Target, a tRNA-splicing endonuclease from Euryarchaeota: MFSATLVENRMIIDDSDAVSKIHRKRGFGELIDKKLYLTFVEGIYLSERGMIKVISEDKEITFEELLKIGTVEENILAKYIVFKDLKEKGYHVKTAFKYGCAFRVYRGSVEEEHADYIIDVFMEGDKIDANILAAHVRIAHSVKKDMVFAFVDTDNDITYYLVKRVTF

Starting minibinder, 82 residues: MAKKKEDVKILKKEPGTVEYEGDDDGDSQEYDLDAFYKALLAGELKKPKLKPKPGKKPEHTEKFEVAEVEFLTEEEVEEELQ

Predicted starting complex, target first:
């Protein structure tokens, strides 16, 4: 079990074994200057599974406390549910913040033969501006990825919609 | 002519296509992707928004296909290739 330090909206692990076991083998986090940076959904997932303990100001914080802190991120519970579903199906699930979406999802195949997805996450009943929906599909198309919208209901069931631009 | 593997199974196609066109009030539905990407790369957006291109008029309707899908495990993808 690795210790992760909470700094603002990231959990940071400064341990070379964590880089090997969590980042390189399991695809979690981003490696910056030999330190592993985890997003809230990643930290919540690893904390729930007992793979990390999160330290804030020299105090260990519980999974429940981390989840509360994570609510500063929009739709954190829905994002966590989607993250968990895809991670348990063997996908790499990375932040797609640079595309304005929740996740980039792909398989870590050596041959790179699989499709690459951009996914945004909503609660059932959320209203989506049609302009925002169209913009996300165009961005995904421009970077040769498939666009998916995930909706999470109150029973934590996920519905995935694949949306493609019709071209001539 | 190698086609990338699909990791999703189509459960239900929505009928027809979803059409998207500009607002009749004169608002442009064309978005400035360059401005969007510049703001995103600069870290200025938490949830990026597209801005209409200045002085552009909407000239066409875009159509989108929507399908409900299921993400497959690696084993399930291999079984569908048999």
């Amino acid at each position: 079990m690795f210790s992760a330090t909470l700094v603002e909206n990231r959990m940071i692990i400064d341990d070379s074994d964590a880089v090997s076991k969590i980042h390189r083998k399991r695809g979690f986090g981003e490696l910056i200057d030999k330190k592993l940076y985890l997003t809230f959904v990643e930290g919540i997932y690893l904390s729930e599974r007992g793979m990390i303990k999160v330290i804030s100001e020299d105090k260990e914080i519980t999974f429940e406390e981390l989840l509360k802190i994570g609510t500063v991120e929009e739709n954190i519970l829905a994002k966590y549910i989607v993250f968990k579903d895809l991670k348990e199906k063997g996908y790499h699930v990375k932040t797609a913040f640079k595309y304005g979406c929740a996740f980039r999802v792909y398989r870590g195949s050596v041959e790179e033969e699989h499709a690459d997805y951009i996914i945004d996450v909503f609660m059932e009943g959320d209203k989506i501006d049609a302009n925002i929906l169209a913009a996300h599909v165009r961005i995904a198309h421009s970077v040769k990825k498939d666009m998916v919208f995930a909706f999470v209901d109150t029973d934590n069931d996920i519905t995935y919609y694949l949306v493609k631009r019709v071209t001539f | 002519m190698a086609k990338k593997k699909e990791d999703v199974k189509i459960l239900k196609k929505e009928p027809g296509t979803v059409e998207y066109e500009g607002d009749d009030d004169g608002d442009s539905q064309e978005y400035d992707l360059d401005a969007f990407y510049k703001a995103l790369l600069a870290g200025e957006l938490k949830k990026p928004k597209l801005k209409p291109k200045p002085g552009k008029k909407p000239e066409h309707t875009e159509k989108f296909e929507v399908a409900e899908v299921e993400f497959l495990t690696e084993e399930e993808v291999e079984e569908e290739l048999q």

The site centred on the target strand from T159 to R165, which paired with a binder strand. On one side lay a pocket lined by target L86, Y91, Y117, I119, V148 and Y160; on the other, a target loop and helix spanning E124 to R138. All structures and binding outcomes here were predicted, not measured. Each variant was compared with the reference, the best design up to that point, and all replacements were in the binder.

S28N/E30P changed two loop residues that had no stable hold on the target. The variant ranked higher than the start and became the reference. N28 rested against target N131 and P30 against K127. Proline restricts backbone motion and may have held the loop in place, though either replacement could have contributed.

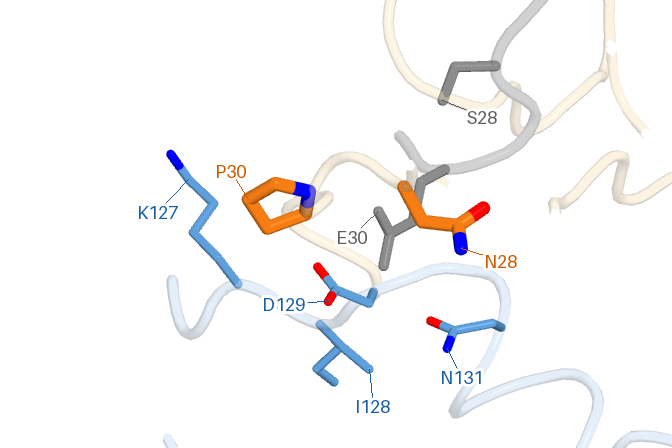
S28N/E30P near target K127, I128, D129 and N131, with the old binder laid onto the new pose (old side chains gray, new ones orange, target residues blue). Throughout, dashed lines are the polar contacts of just the one model drawn; the text counts only contacts that most of the models share.

K5H/E74T replaced K5, which made a backbone hydrogen bond with target E113 and touched H114, and E74, which grazed K89 and R107. This design scored far below the reference. T74 hydrogen-bonded to K89 and R107, but H5 made no lasting contact, the binder shifted, and N28 and P30 left the target. Local gains apparently could not offset the wider disturbance.

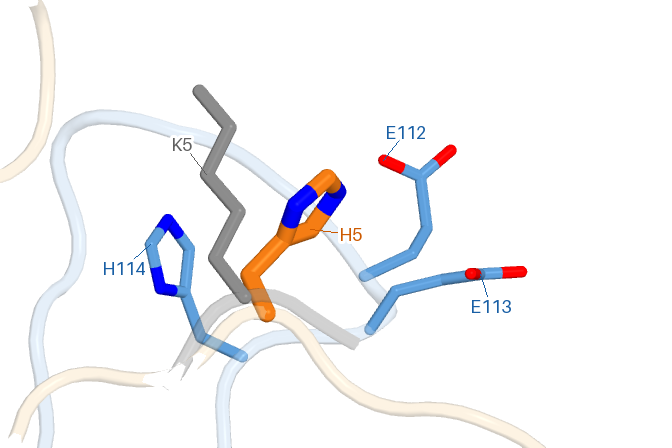
K5H beside target E112, E113 and H114.

In V8I/D32R/E65I, the old residues lay against target Y117, touched G125 and paired with the K164 backbone, respectively. The result ranked lower. I8 added target L162, R32 moved to K127, and I65 kept its pairing while reaching V166. Binder V18, Y20 and N28 lost contacts along the target helix, which may have outweighed these additions.

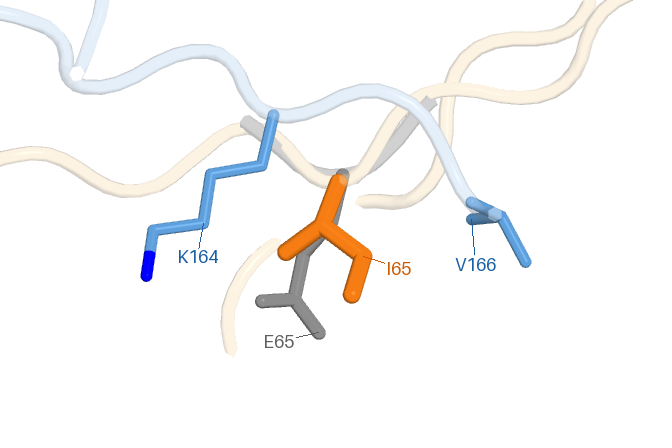
E65I with target K164 and V166.

Y20K/A67P/L72F altered Y20, which touched target N131, A134 and R138; A67, backbone-paired with L162; and L72, whose backbone bonded to Y91 and R107. It ranked far lower, and no reliable bound arrangement emerged. Proline lacks the amide hydrogen used in strand pairing, making A67P a plausible but unproven cause.

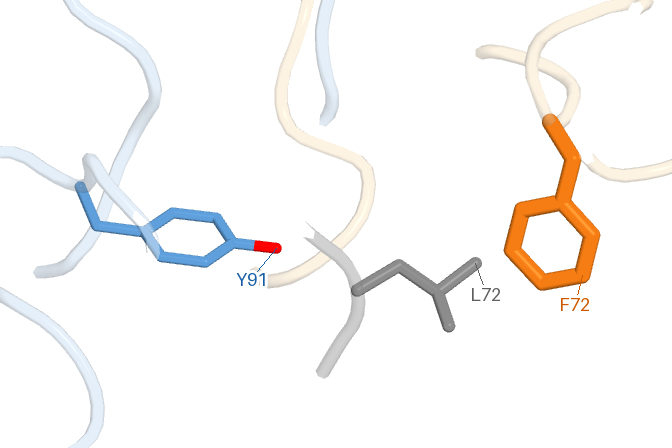
L72F near target Y91, with the variant laid onto the reference's pose.

K4L/E68D changed K4, lying against target E113, H114 and A115, and E68, against T159 and Y161. The pair fell far below the reference in rank. L4 kept the same neighbours, while the shorter D68 no longer reached T159. The binder moved and its loop lost its hold on target K127 and I128, a larger effect than the local contacts explain.

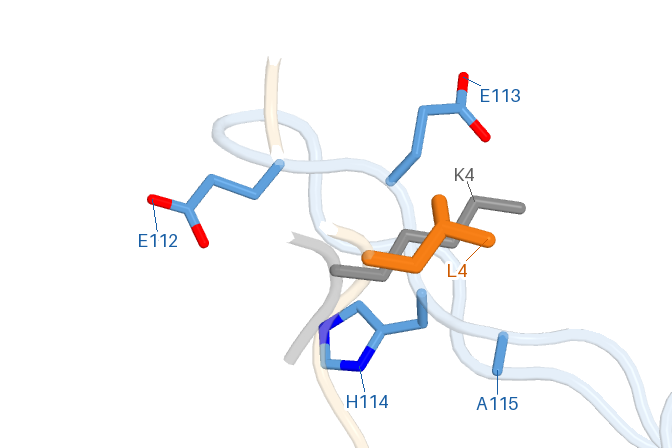
K4L alongside target E112, E113, H114 and A115.

Y20R/F71M exchanged two aromatic residues: Y20, on the target helix, and F71, which filled the pocket between target L86, Y91, Y117, I119, V148 and Y160. The variant scored far below the reference. R20 still contacted the helix, but M71 lost Y117, I119 and V148, and the binder changed position. A flexible methionine probably filled the pocket less well than a broad ring.

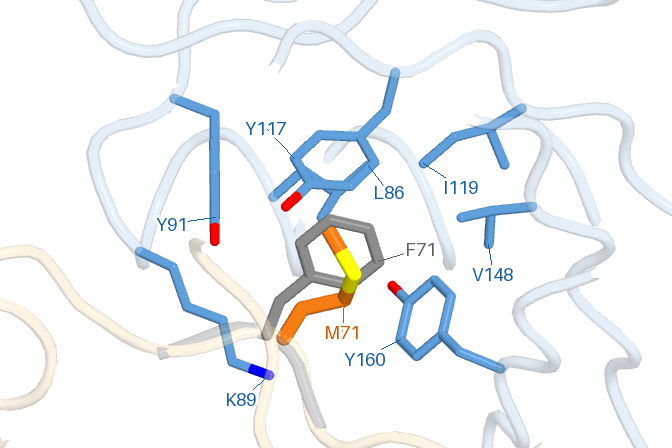
F71M among target L86, K89, Y91, Y117, I119, V148 and Y160.

Q29V/L33R replaced Q29, which brushed target I128, D129 and A130, and L33, which leaned on I128. A lower ranking followed. Neither new residue held the target, the binder shifted, and Y31 lost its backbone bond to target I128. A charged arginine was likely a poor partner for that hydrophobic side chain.

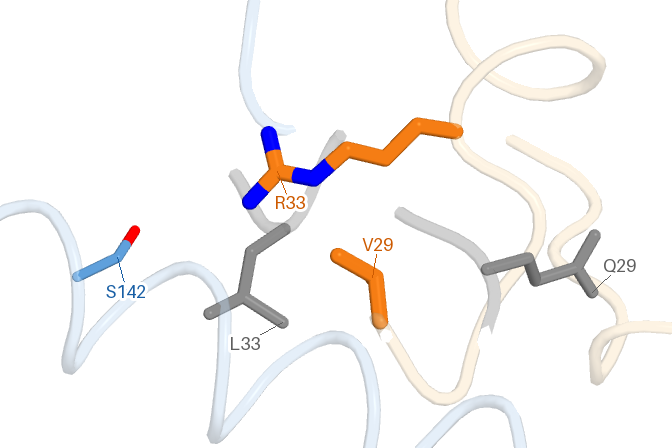
Q29V/L33R with target S142, the old binder laid onto the new pose.

D7S/F71M paired the same pocket replacement with a change at D7, which formed a salt bridge with target R107 and touched Y91, H114 and Y117. It scored below the reference. S7 gave up R107 and H114, and M71 again missed Y117, I119 and V148. The repetition suggested an underfilled pocket, although F71M was never tested alone.

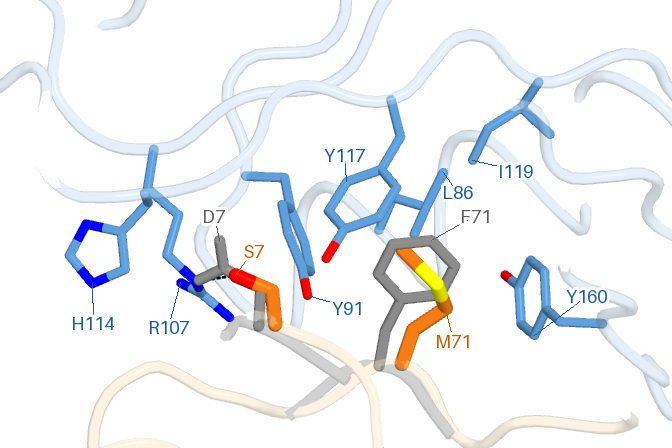
D7S/F71M with target L86, Y91, R107, H114, Y117, I119 and Y160.

N28S/D34L restored serine where N28 touched target N131, and replaced D34, which met F151, hydrogen-bonded to Y161 and sat near the like-charged E124. This variant scored above the reference and took its place. S28 hydrogen-bonded to N131, while L34 nestled against E124, F151 and Y161. Leucine plausibly removed a repulsion and suited the aromatic surface, though the serine may also have helped.

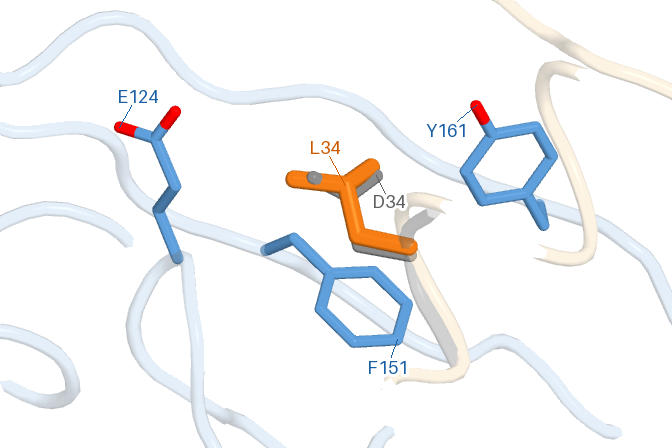
D34L against target E124, F151 and Y161.

Y37W/L50S changed Y37, resting on target F151 and Y161, and L50, resting on A130. The design ranked lower. W37 additionally reached L133, F149 and V163, but S50 let go of A130, and binder G26 and S28 lost contacts with target N131. Either the bulky tryptophan or the missing leucine could have unsettled the loop.

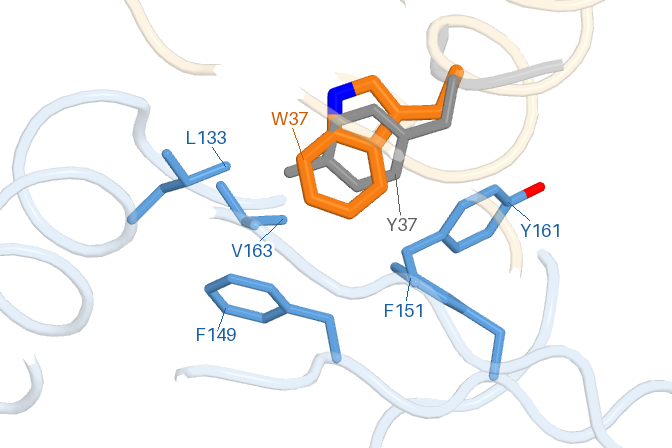
Y37W among target L133, F149, F151, Y161 and V163.

D7L/V69T/E74S replaced D7, salt-bridged to target R107; V69, paired with Y160 and touching L162; and E74, barely reaching K89 and R107. It ranked about level with the reference, which was retained. L7 traded the salt bridge for packing against R107, T69 preserved valine's contacts, and S74 hydrogen-bonded to R107 and the K89 backbone. The salt bridge thus seemed dispensable in this combination.

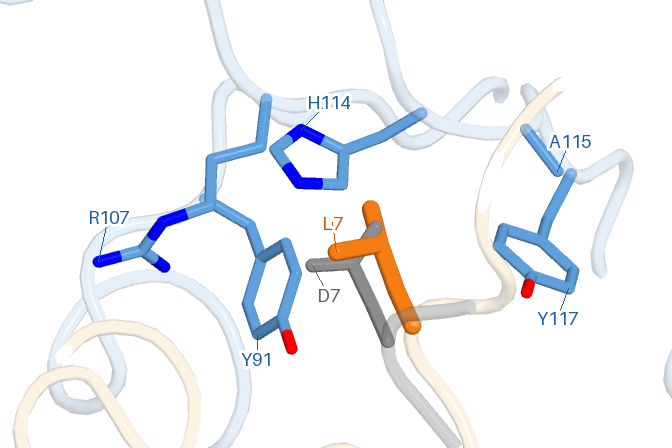
D7L with target Y91, R107, H114, A115 and Y117.

K38Y/F71L altered K38, which only skimmed target Y161, and the pocket residue F71. The variant ranked far lower. Y38 found no stable partner, and L71 touched only target K89 and Y160. Like methionine, leucine appeared unable to stand in for the ring.

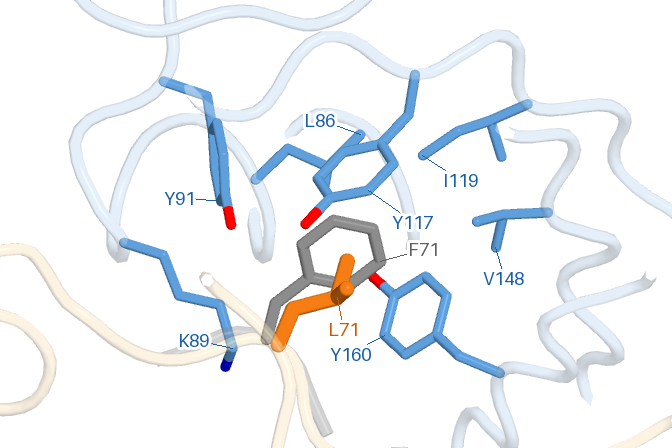
F71L amid target L86, K89, Y91, Y117, I119, V148 and Y160.

Y20M/E65A replaced Y20, which lay across target A130, N131 and A134, and E65, backbone-paired with K164. These replacements scored far below the reference. A65 kept the pairing, but M20 lost the target and the binder was displaced. The flat tyrosine ring may have helped seat the binder on the helix.

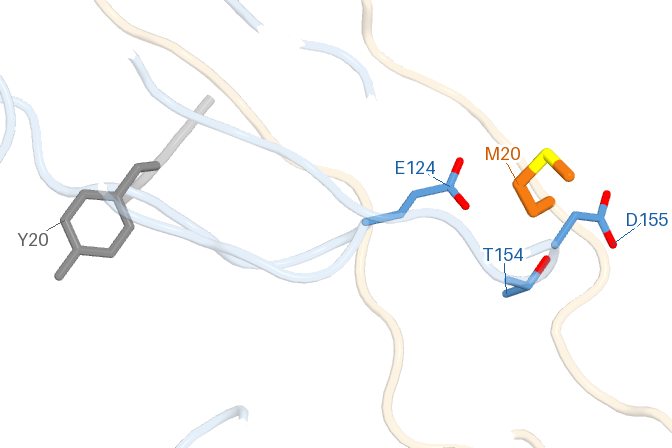
Y20M with target E124, T154 and D155, the old binder laid onto the new pose.

V8S/Y37F/K63T changed V8, touching target Y117; Y37, on F151 and Y161; and K63, paired with V166. The variant ranked higher and became the reference. F37 added L133 and V163, and T63 added F168. S8 lost contact, but binder I10 took over at Y117, and Q29 gained a backbone bond to target A130. Phenylalanine may have fitted the hydrophobic patch without tyrosine's hydroxyl or tryptophan's bulk, and threonine generally suits strands, but their effects were not separated.

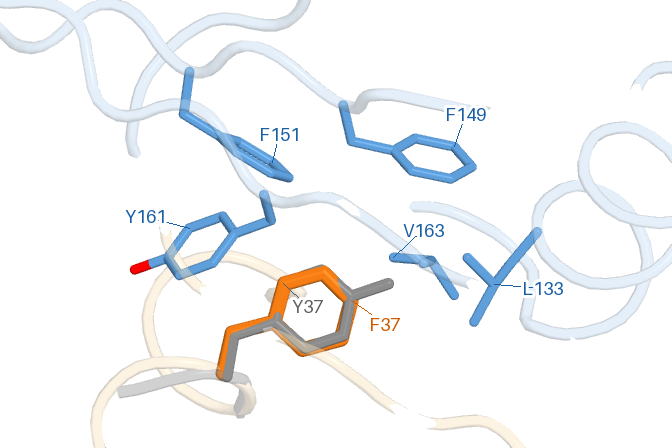
Y37F among target L133, F149, F151, Y161 and V163.

S28L/Y31F/E74A replaced S28, hydrogen-bonded to target A130 and N131; Y31, paired with I128 and touching A130; and E74, against R107. It scored below the reference. F31 kept its contacts, but A74 had none, L28 touched only D129, and Q29 lost its bond to A130. Leucine's side chain cannot hydrogen-bond, which probably loosened the loop.

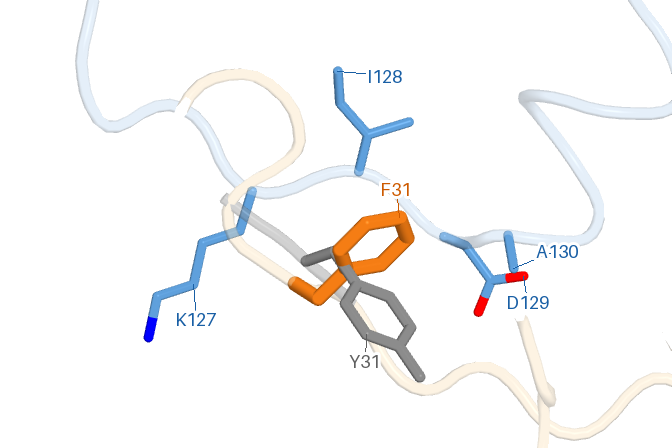
Y31F beside target K127, I128, D129 and A130.

The best design carried V8S/E30P/D34L/Y37F/K63T, ranked far higher than the start and had a confidently predicted interface: MAKKKEDSKILKKEPGTVEYEGDDDGDSQPYDLLAFFKALLAGELKKPKLKPKPGKKPEHTETFEVAEVEFLTEEEVEEELQ

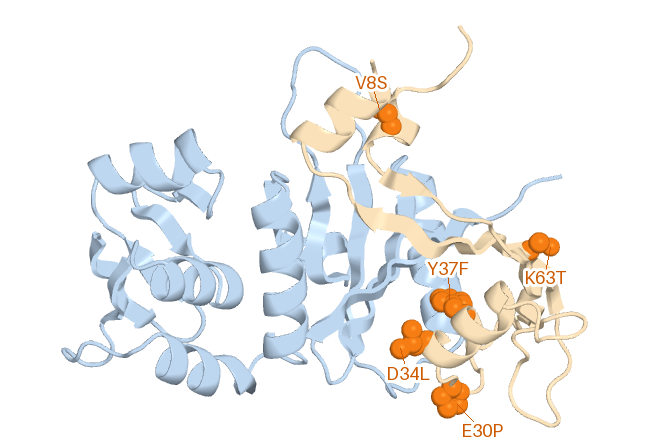
The final complex, with the target pale blue, the binder pale orange and side chains differing from the start as orange spheres.

The predictions favored a binder strand, residues 63 to 69, paired with target Y160 to V166, with no proline interrupting it and with E68 long enough to reach target T159. They favored aromatic anchors on either side: F71 in the pocket and Y20 on the target helix. Every variant that replaced either ranked lower, though always alongside other replacements.

Against target I128, L133, F151, Y161 and V163, the preferred side chains were hydrophobic and moderately sized: L33, L34 and F37. The adjacent binder loop fared best with a small hydrogen-bonding residue at 28, proline at 30 and its backbone paired with target I128 and A130. The computed results argued against charge at binder positions 33 and 34, non-aromatic residues at 20 and 71, and extra contacts gained at the cost of the loop's hold on target K127 to N131.